# Reading a minibinder interface on HigB

The surface we are looking at belongs to the mRNA interferase HigB from Thermodesulfobacteriota. It is largely helical, with hydrophobic side chains set among glutamines and basic residues, and bordered by loops and a short stretch of strand. An 81-residue helical minibinder covers it. Every structure and binding verdict here comes from computation rather than experiment.

Here is the target: MVVNVISTKTLNAYRNCYPEADQALRTWLVIMKKSNFKHFSELKQIFGSADLITNDVIVFNIKGNHFRLIVNIDFLRQSAYVKWFGRHKDYNKINPSEVKHEYPPC

And here is the starting binder: NNESEEEVALKILSGLIDVLGDDGDKYLKKLKRKFLKGEMDKEESDLLSEMVEVHYSPEEEEKYAELFGKMLELIIRKANQ

Structure prediction before any mutation:
């Protein structure tokens, strides 16, 4: 019973671009792959700082307040699609509900 | 990689804190403090040691993920005591 993370190629690119967040993003991926969240409330019990922005857009805090990870999660299909990762200051400049899938700037 | 077993263990624990945040997991911070003071119990120590052994083994990535699942279960259980 695992979440299927669809865009791991994008996540790996972010891990290379932000080496200080590499272990944290690996840890996030591992937890997601071993988890079976039926709804956001169950996910929130594990990821206490996660925010549900729209129906399927969730924002995770990574390394406290330093980074944000934007993910589309389909709880029915048990799939997660990594859309965007970046520093807090860059996140403040975007609308997480409207961000398209994006590769890292590096 | 020339990291010591202690450095790898700390990296694993810090990665969990970095992902799970401050709000929902006070036991994670306690577990890191216990590690640094040599105060982990046997269950905690054995599981972390297994995770260290497979940390850099790409062919054992499924085992690593399984161990993280066990660590998460342990953390949740301890936090509810």
């Amino acid at each position: 019973m695992v979440v299927n993370v669809i865009s791991t190629k994008t996540l790996n690119a972010y891990r290379n671009c932000y080496p200080e967040a590499d272990q944290a993003l690996r840890t996030w991926l591992v937890i997601m792959k071993k988890s079976n969240f039926k709804h956001f409330s169950e996910l929130k019990q594990i990821f206490g700082s996660a925010d549900l922005i729209t129906n399927d857009v969730i924002v995770f805090n990574i390394k406290g307040n330093h980074f944000r990870l934007i993910v589309n999660i389909d709880f029915l299909r048990q799939s997660a699609y990594v859309k965007w990762f970046g520093r807090h200051k860059d996140y403040n400049k975007i609308n997480p509900s409207e961000v398209k899938h994006e590769y890292p700037p590096c | 990689n020339n990291e010591s077993e202690e450095e790898v263990a700390l990296k694993i624990l810090s990665g969990l804190i970095d992902v799970l945040g401050d709000d929902g997991d006070k036991y994670l911070k306690k577990l890191k403090r216990k590690f640094l003071k040599g105060e982990m119990d046997k269950e905690e120590s054995d599981l972390l040691s297994e995770m260290v052994e497979v940390h850099y083994s790409p062919e054992e990535e499924e085992k690593y993920a399984e161990l993280f699942g066990k660590m998460l279960e342990l953390i949740i259980r301890k936090a509810n005591q």

The binder's first helix lays V19 against target A24, T27, W28 and F47, while its third helix brings F68 onto target T27 and V30. Each candidate makes one change to the reference, meaning the best design so far, and is compared with it.

## 1. D18->L

The D18->L variant looks, in prediction, like a far worse binder than the reference. Binder D18, in the first helix, rests against target K63, and their backbones share a hydrogen bond. With leucine, the binder cannot be placed reliably. Leucine could offer the same backbone bond, so we may suspect that the acidic side chain matters beside that lysine.

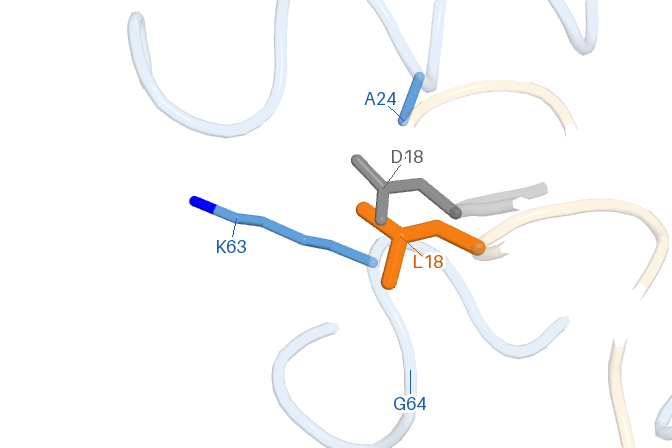
D18->L near target A24, K63 and G64, with the old side chain in gray, the new one in orange and target residues in blue. Only one of the repeated predictions is pictured each time, with dashes for its possible hydrogen bonds; the text follows the consensus of the predictions, so the two can differ.

## 2. D18->Y

The D18->Y variant is expected to show weaker binding than the reference. Tyrosine can form hydrogen bonds, but it puts a large neutral ring where a small acid meets target K63. No dependable arrangement emerges, so we cannot separate the effect of size from that of charge.

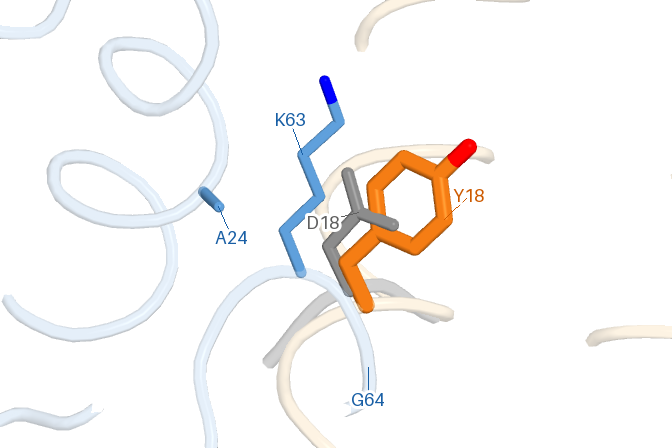
D18->Y beside target A24, K63 and G64.

## 3. Y64->I

For Y64->I, the predicted binding outlook is negative. We are now in the third helix, where binder Y64 lies against target R26. A flat ring suits an arginine, and the shorter, branched isoleucine probably cannot replace it. The new complex is too uncertain for us to check.

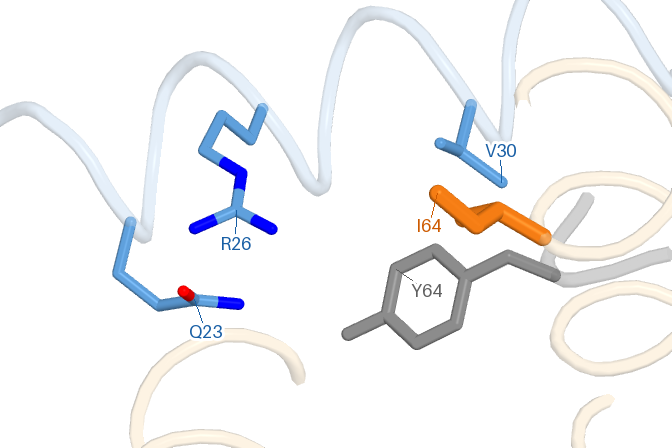
Y64->I with target Q23, R26 and V30.

## 4. I12->L

As modelled, I12->L looks like a worse binder than the reference. Binder I12, in the first helix, only grazes target Q23, and leucine is the same size with different branching. Even so, the binder's placement becomes doubtful. The contacts do not explain this result.

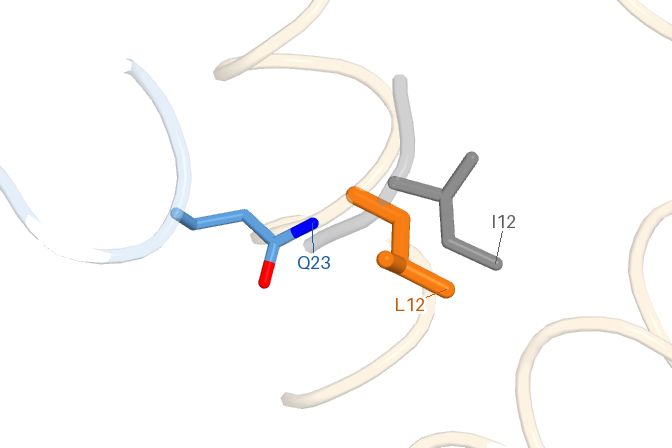
I12->L next to target Q23.

## 5. D18->E

We expect D18->E to bind more weakly than the reference. Glutamate keeps the negative charge and adds a methylene, yet the contact with target K63 gives way to an uncertain docking. Charge alone seems insufficient here, and the starting design remains our reference.

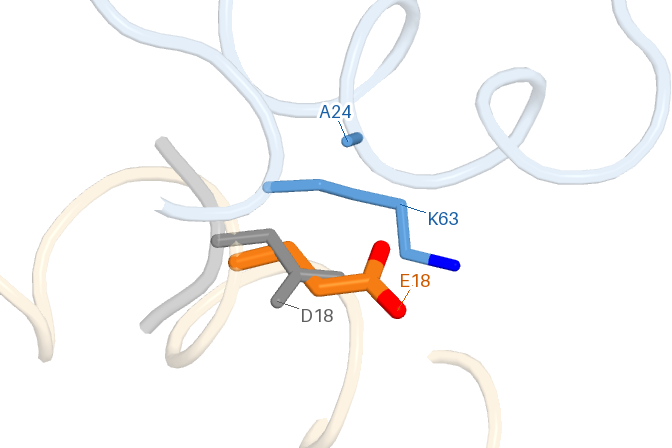
D18->E alongside target A24 and K63.

## 6. D23->N

For D23->N, the computed binding outlook is strongly positive. Binder D23, in the first helix, hydrogen-bonds to S49 in a target loop. Asparagine instead settles against target G48, and farther away binder A65 gains contact with target V30.

The amide is about the size of the acid, but it is neutral and can donate hydrogen bonds. Plausibly it is easier to hold near the loop's backbone oxygens, and cheaper to strip of water. We carry this change forward in the new reference.

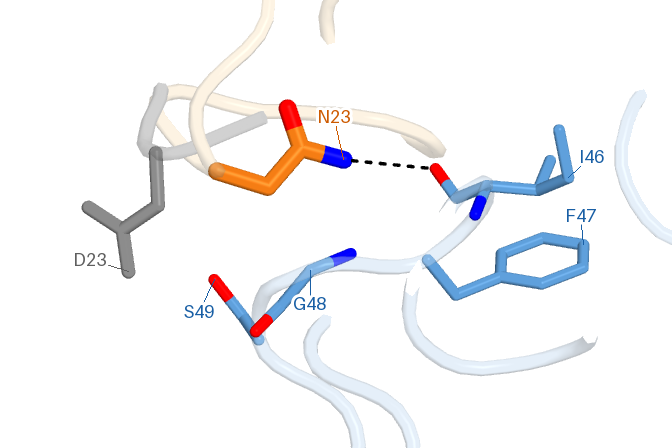
D23->N by target I46, F47, G48 and S49.

## 7. K11->Q

K11->Q looks like a much worse binder than the new reference in the prediction. Binder K11, in the first helix, leans on target Q23. Glutamine might seem a natural partner for another glutamine, but no trustworthy complex results. Lysine's reach, its charge, or both may be needed.

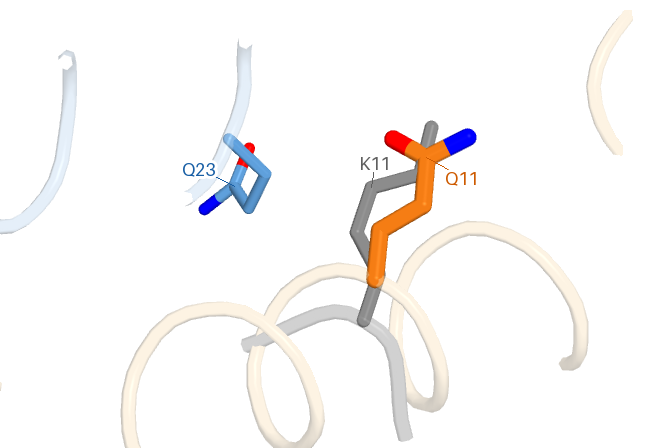
K11->Q opposite target Q23.

## 8. D18->I

D18->I is predicted to show far weaker binding than the reference. In this reference, binder D18 forms a salt bridge with target K63 as well as the packing and backbone bond we saw earlier. Isoleucine cannot pair with a charge, and its branching is less comfortable in a helix. Either could explain why the binder finds no clear seat.

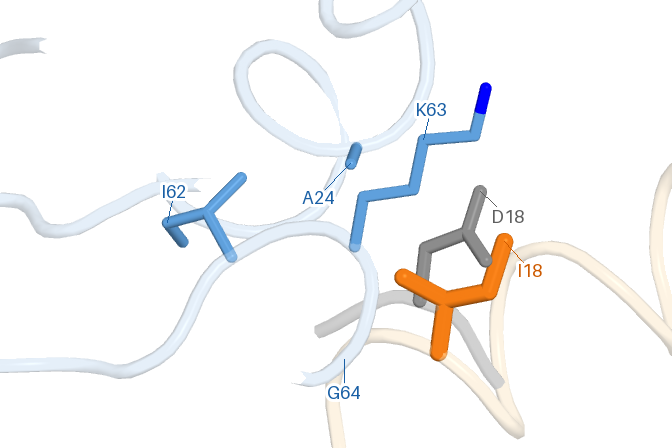
D18->I among target A24, I62, K63 and G64.

## 9. D18->E

For D18->E, now with binder N23 present, the modelled binding outlook is strongly negative. Glutamate could in principle keep the salt bridge to target K63, but again we get no reliable structure. I infer that aspartate's shorter length lets the charge pair and the backbone bond fit together.

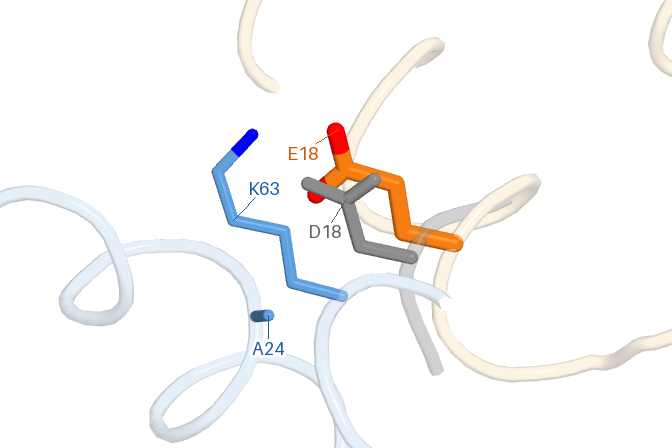
D18->E with target A24 and K63.

## 10. K11->H

By computation, K11->H looks like a far worse binder than the reference. A short, mostly neutral ring replaces the flexible chain lying against target Q23, and the binding geometry is left unresolved. Histidine and glutamine both give up length and a dependable positive charge, so either property could be the reason.

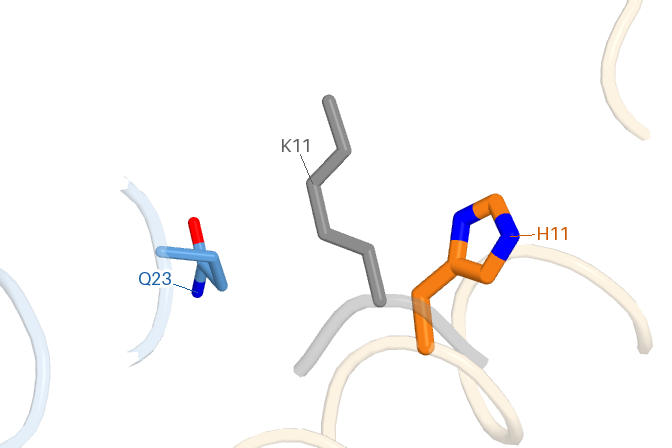
K11->H close to target Q23.

## 11. L16->W

L16->W is expected to bind much more weakly than the reference. Binder L16, in the first helix, touches target T27, and tryptophan keeps that contact while reaching target I31. Binder N23 gains a hydrogen bond to the backbone of target Q45, but binder A65 loses target V30. The bulky ring may shift how the helices sit, though these contacts hardly explain so large a drop.

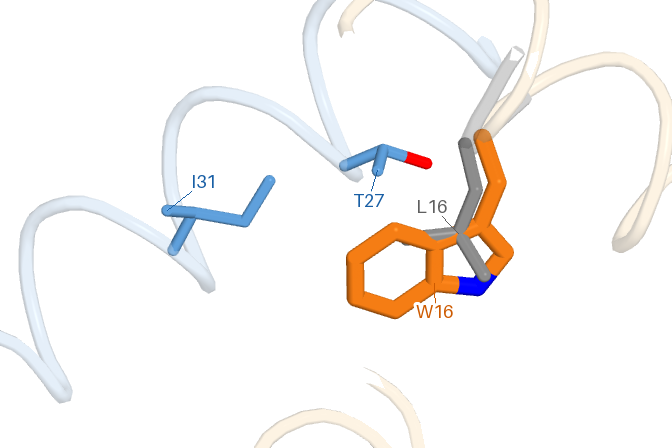
L16->W against target T27 and I31.

## 12. A65->I

For A65->I, the predicted binding outlook is positive. Binder A65, in the third helix, meets target V30 and K34. Isoleucine keeps both and extends to target K33, while binder Y64 picks up target V30. Lysines have long hydrocarbon stems, so together with the valine they probably offer a nonpolar patch that alanine leaves partly uncovered. This candidate becomes the reference, carrying N23 and I65.

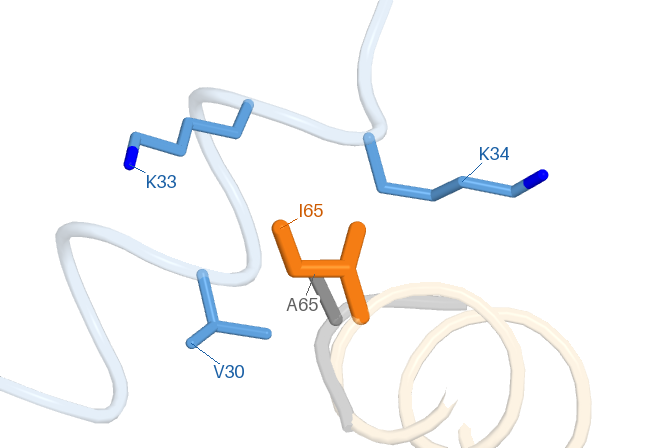
A65->I facing target V30, K33 and K34.

## 13. G24->Y

G24->Y looks, as modelled, like a better binder than the reference. Binder G24, in the first helix, has no lasting contact with the target, whereas tyrosine hydrogen-bonds to the backbone of target Q45.

The neighbours adjust too. Binder N23 gains a hydrogen bond to the backbone of target K44, binder D22 meets target G48, and binder D18 meets target A24. In exchange, binder L16 leaves target T27, and binder L20 leaves target F47. The benefit may come from this wider resettling as well as from the tyrosine's own bond. Y24 joins the reference.

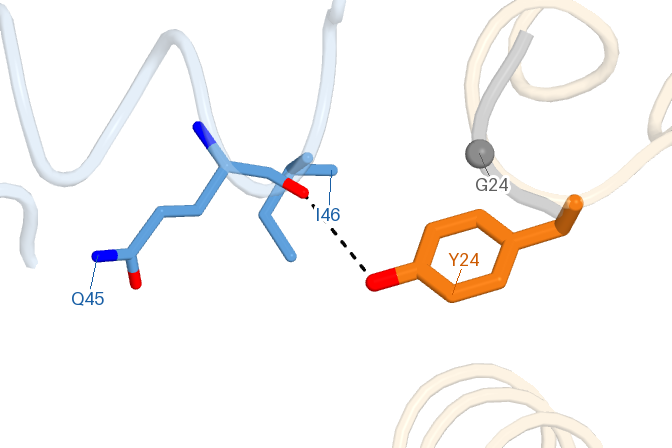
G24->Y near target Q45 and I46, with the old binder superimposed on the new pose.

## 14. L20->G

We expect L20->G to show far weaker binding than the reference. Binder L20, in the first helix, covers target I31, while glycine merely brushes target I46. That isoleucine gains a backbone hydrogen bond with binder G21 and contact with binder Y24.

However, binder D18 loses its salt bridge to target K63, and binder D22 loses its packing against target G48 and a hydrogen bond to target S49. Removing leucine probably costs hydrophobic burial and loosens the helix that presents these acids.

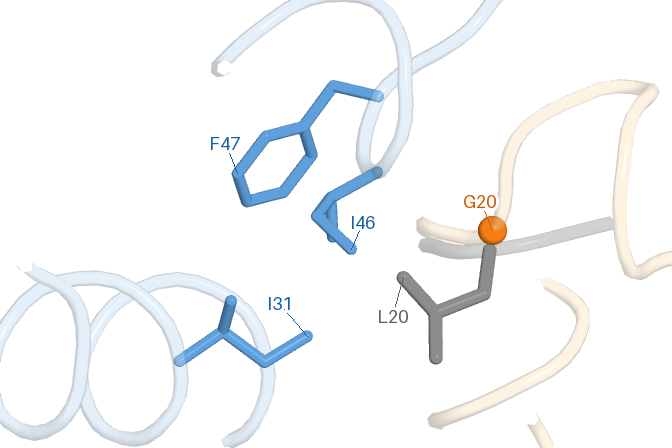
L20->G with target I31, I46 and F47.

## 15. L72->V

For L72->V, the computed binding outlook is neutral. Binder L72, in the third helix, sits against target I46, and valine contacts target I31 instead. Binder L20 regains target F47, while binder E66 loses a salt bridge to target K34. These exchanges appear to balance, and we keep the reference with its leucine.

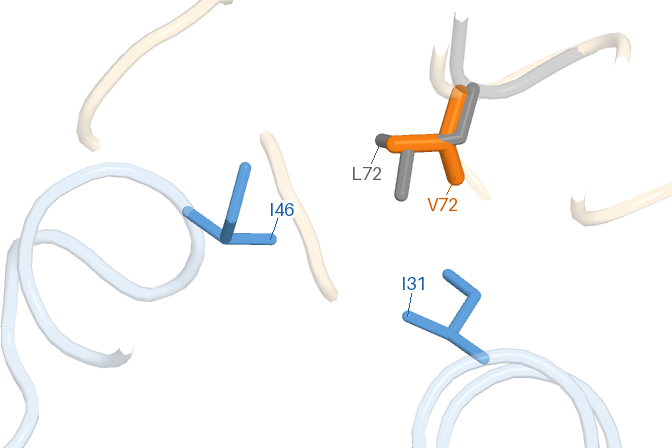
L72->V beside target I31 and I46.

## 16. Y64->I

On the present background, Y64->I looks like a worse binder than the reference in the prediction. Binder Y64 now hydrogen-bonds to target Q23 and lies across target R26 and V30. Isoleucine retains only the valine contact.

Binder H55 gains a hydrogen bond to target R26, but binder E61 switches its salt bridge from that arginine to target K33, and binder E66 loses its pairing with target K34. As in candidate 3, the tyrosine seems to suit the arginine's surroundings better than a compact hydrophobic group does.

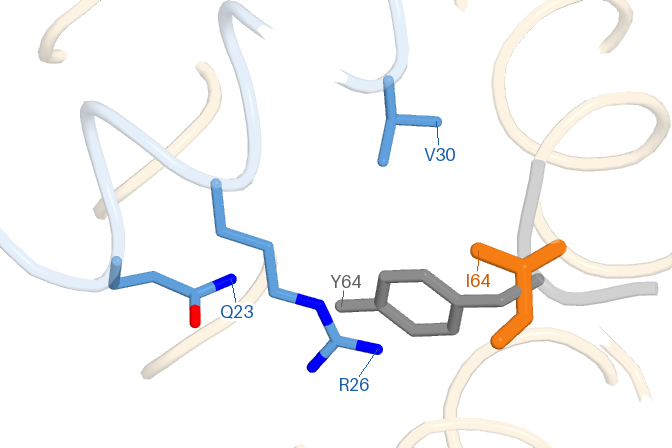
Y64->I near target Q23, R26 and V30.

## 17. H55->N

H55->N is predicted to bind far more weakly than the reference. Binder H55, in the second helix, hydrogen-bonds to target R26 through its backbone. Asparagine keeps that bond and also engages the arginine with its side chain, and binder F68 gains target I31. Meanwhile, binder Y64 loses its hydrogen bond to target Q23. That loss may contribute, but the contacts leave the size of the decline unexplained. The reference stands.

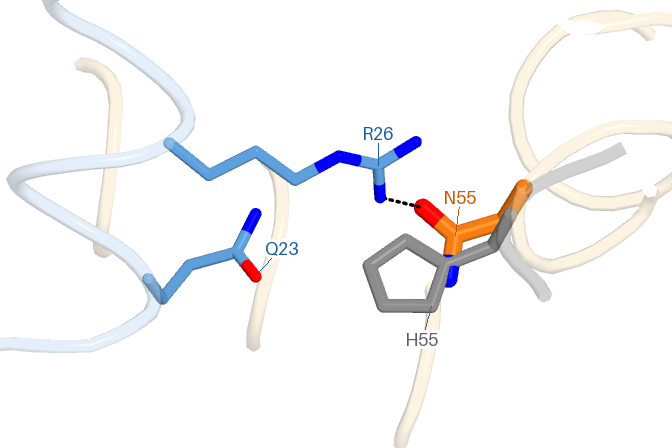
H55->N with target Q23 and R26.

## What this surface asks of a binder

The best design overall is candidate 13, which combines D23->N/G24->Y/A65->I. Its complex is modelled with confidence, and it is predicted to bind far better than the start.

Its sequence is: NNESEEEVALKILSGLIDVLGDNYDKYLKKLKRKFLKGEMDKEESDLLSEMVEVHYSPEEEEKYIELFGKMLELIIRKANQ

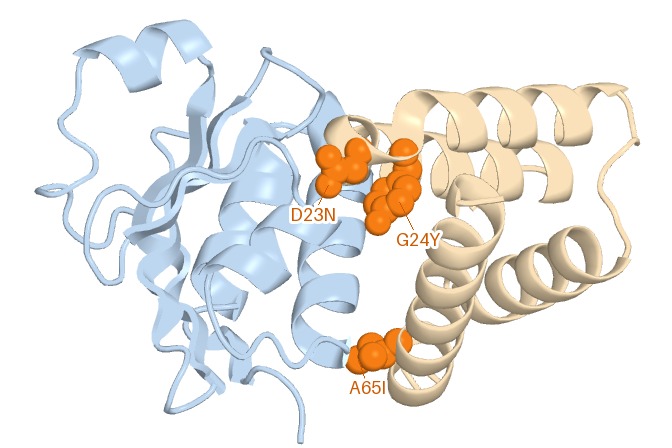
The whole final complex, with the target in pale blue, the binder in pale orange and the side chains from D23->N/G24->Y/A65->I as orange spheres.

Along the binder's first helix, the predictions favor aspartate at 18 beside target K63, with hydrophobic V19 and L20 covering the neighbouring helical surface. They prefer a neutral amide at 23 and tyrosine at 24, which engage the target backbone around K44 and Q45, while binder D22 bonds to target S49. They also favor keeping lysine at 11 and isoleucine at 12.

On the other helices, they favor histidine at binder 55 and tyrosine at 64 around target R26, and a larger hydrophobic side chain, isoleucine, at binder 65 against target V30, K33 and K34. Binder 72 accepts leucine or valine. Binder F68 and I76 add packing, and E61 and E66 add salt bridges, though no candidate tests them directly.

What the predictions disfavor is lengthening or neutralizing the acid at binder 18, placing tryptophan's bulk at 16, stripping the side chain from 20, or trading the ring at 64 for isoleucine. A side chain that gains a contact can still lower predicted binding, so each has to suit the interface as a whole.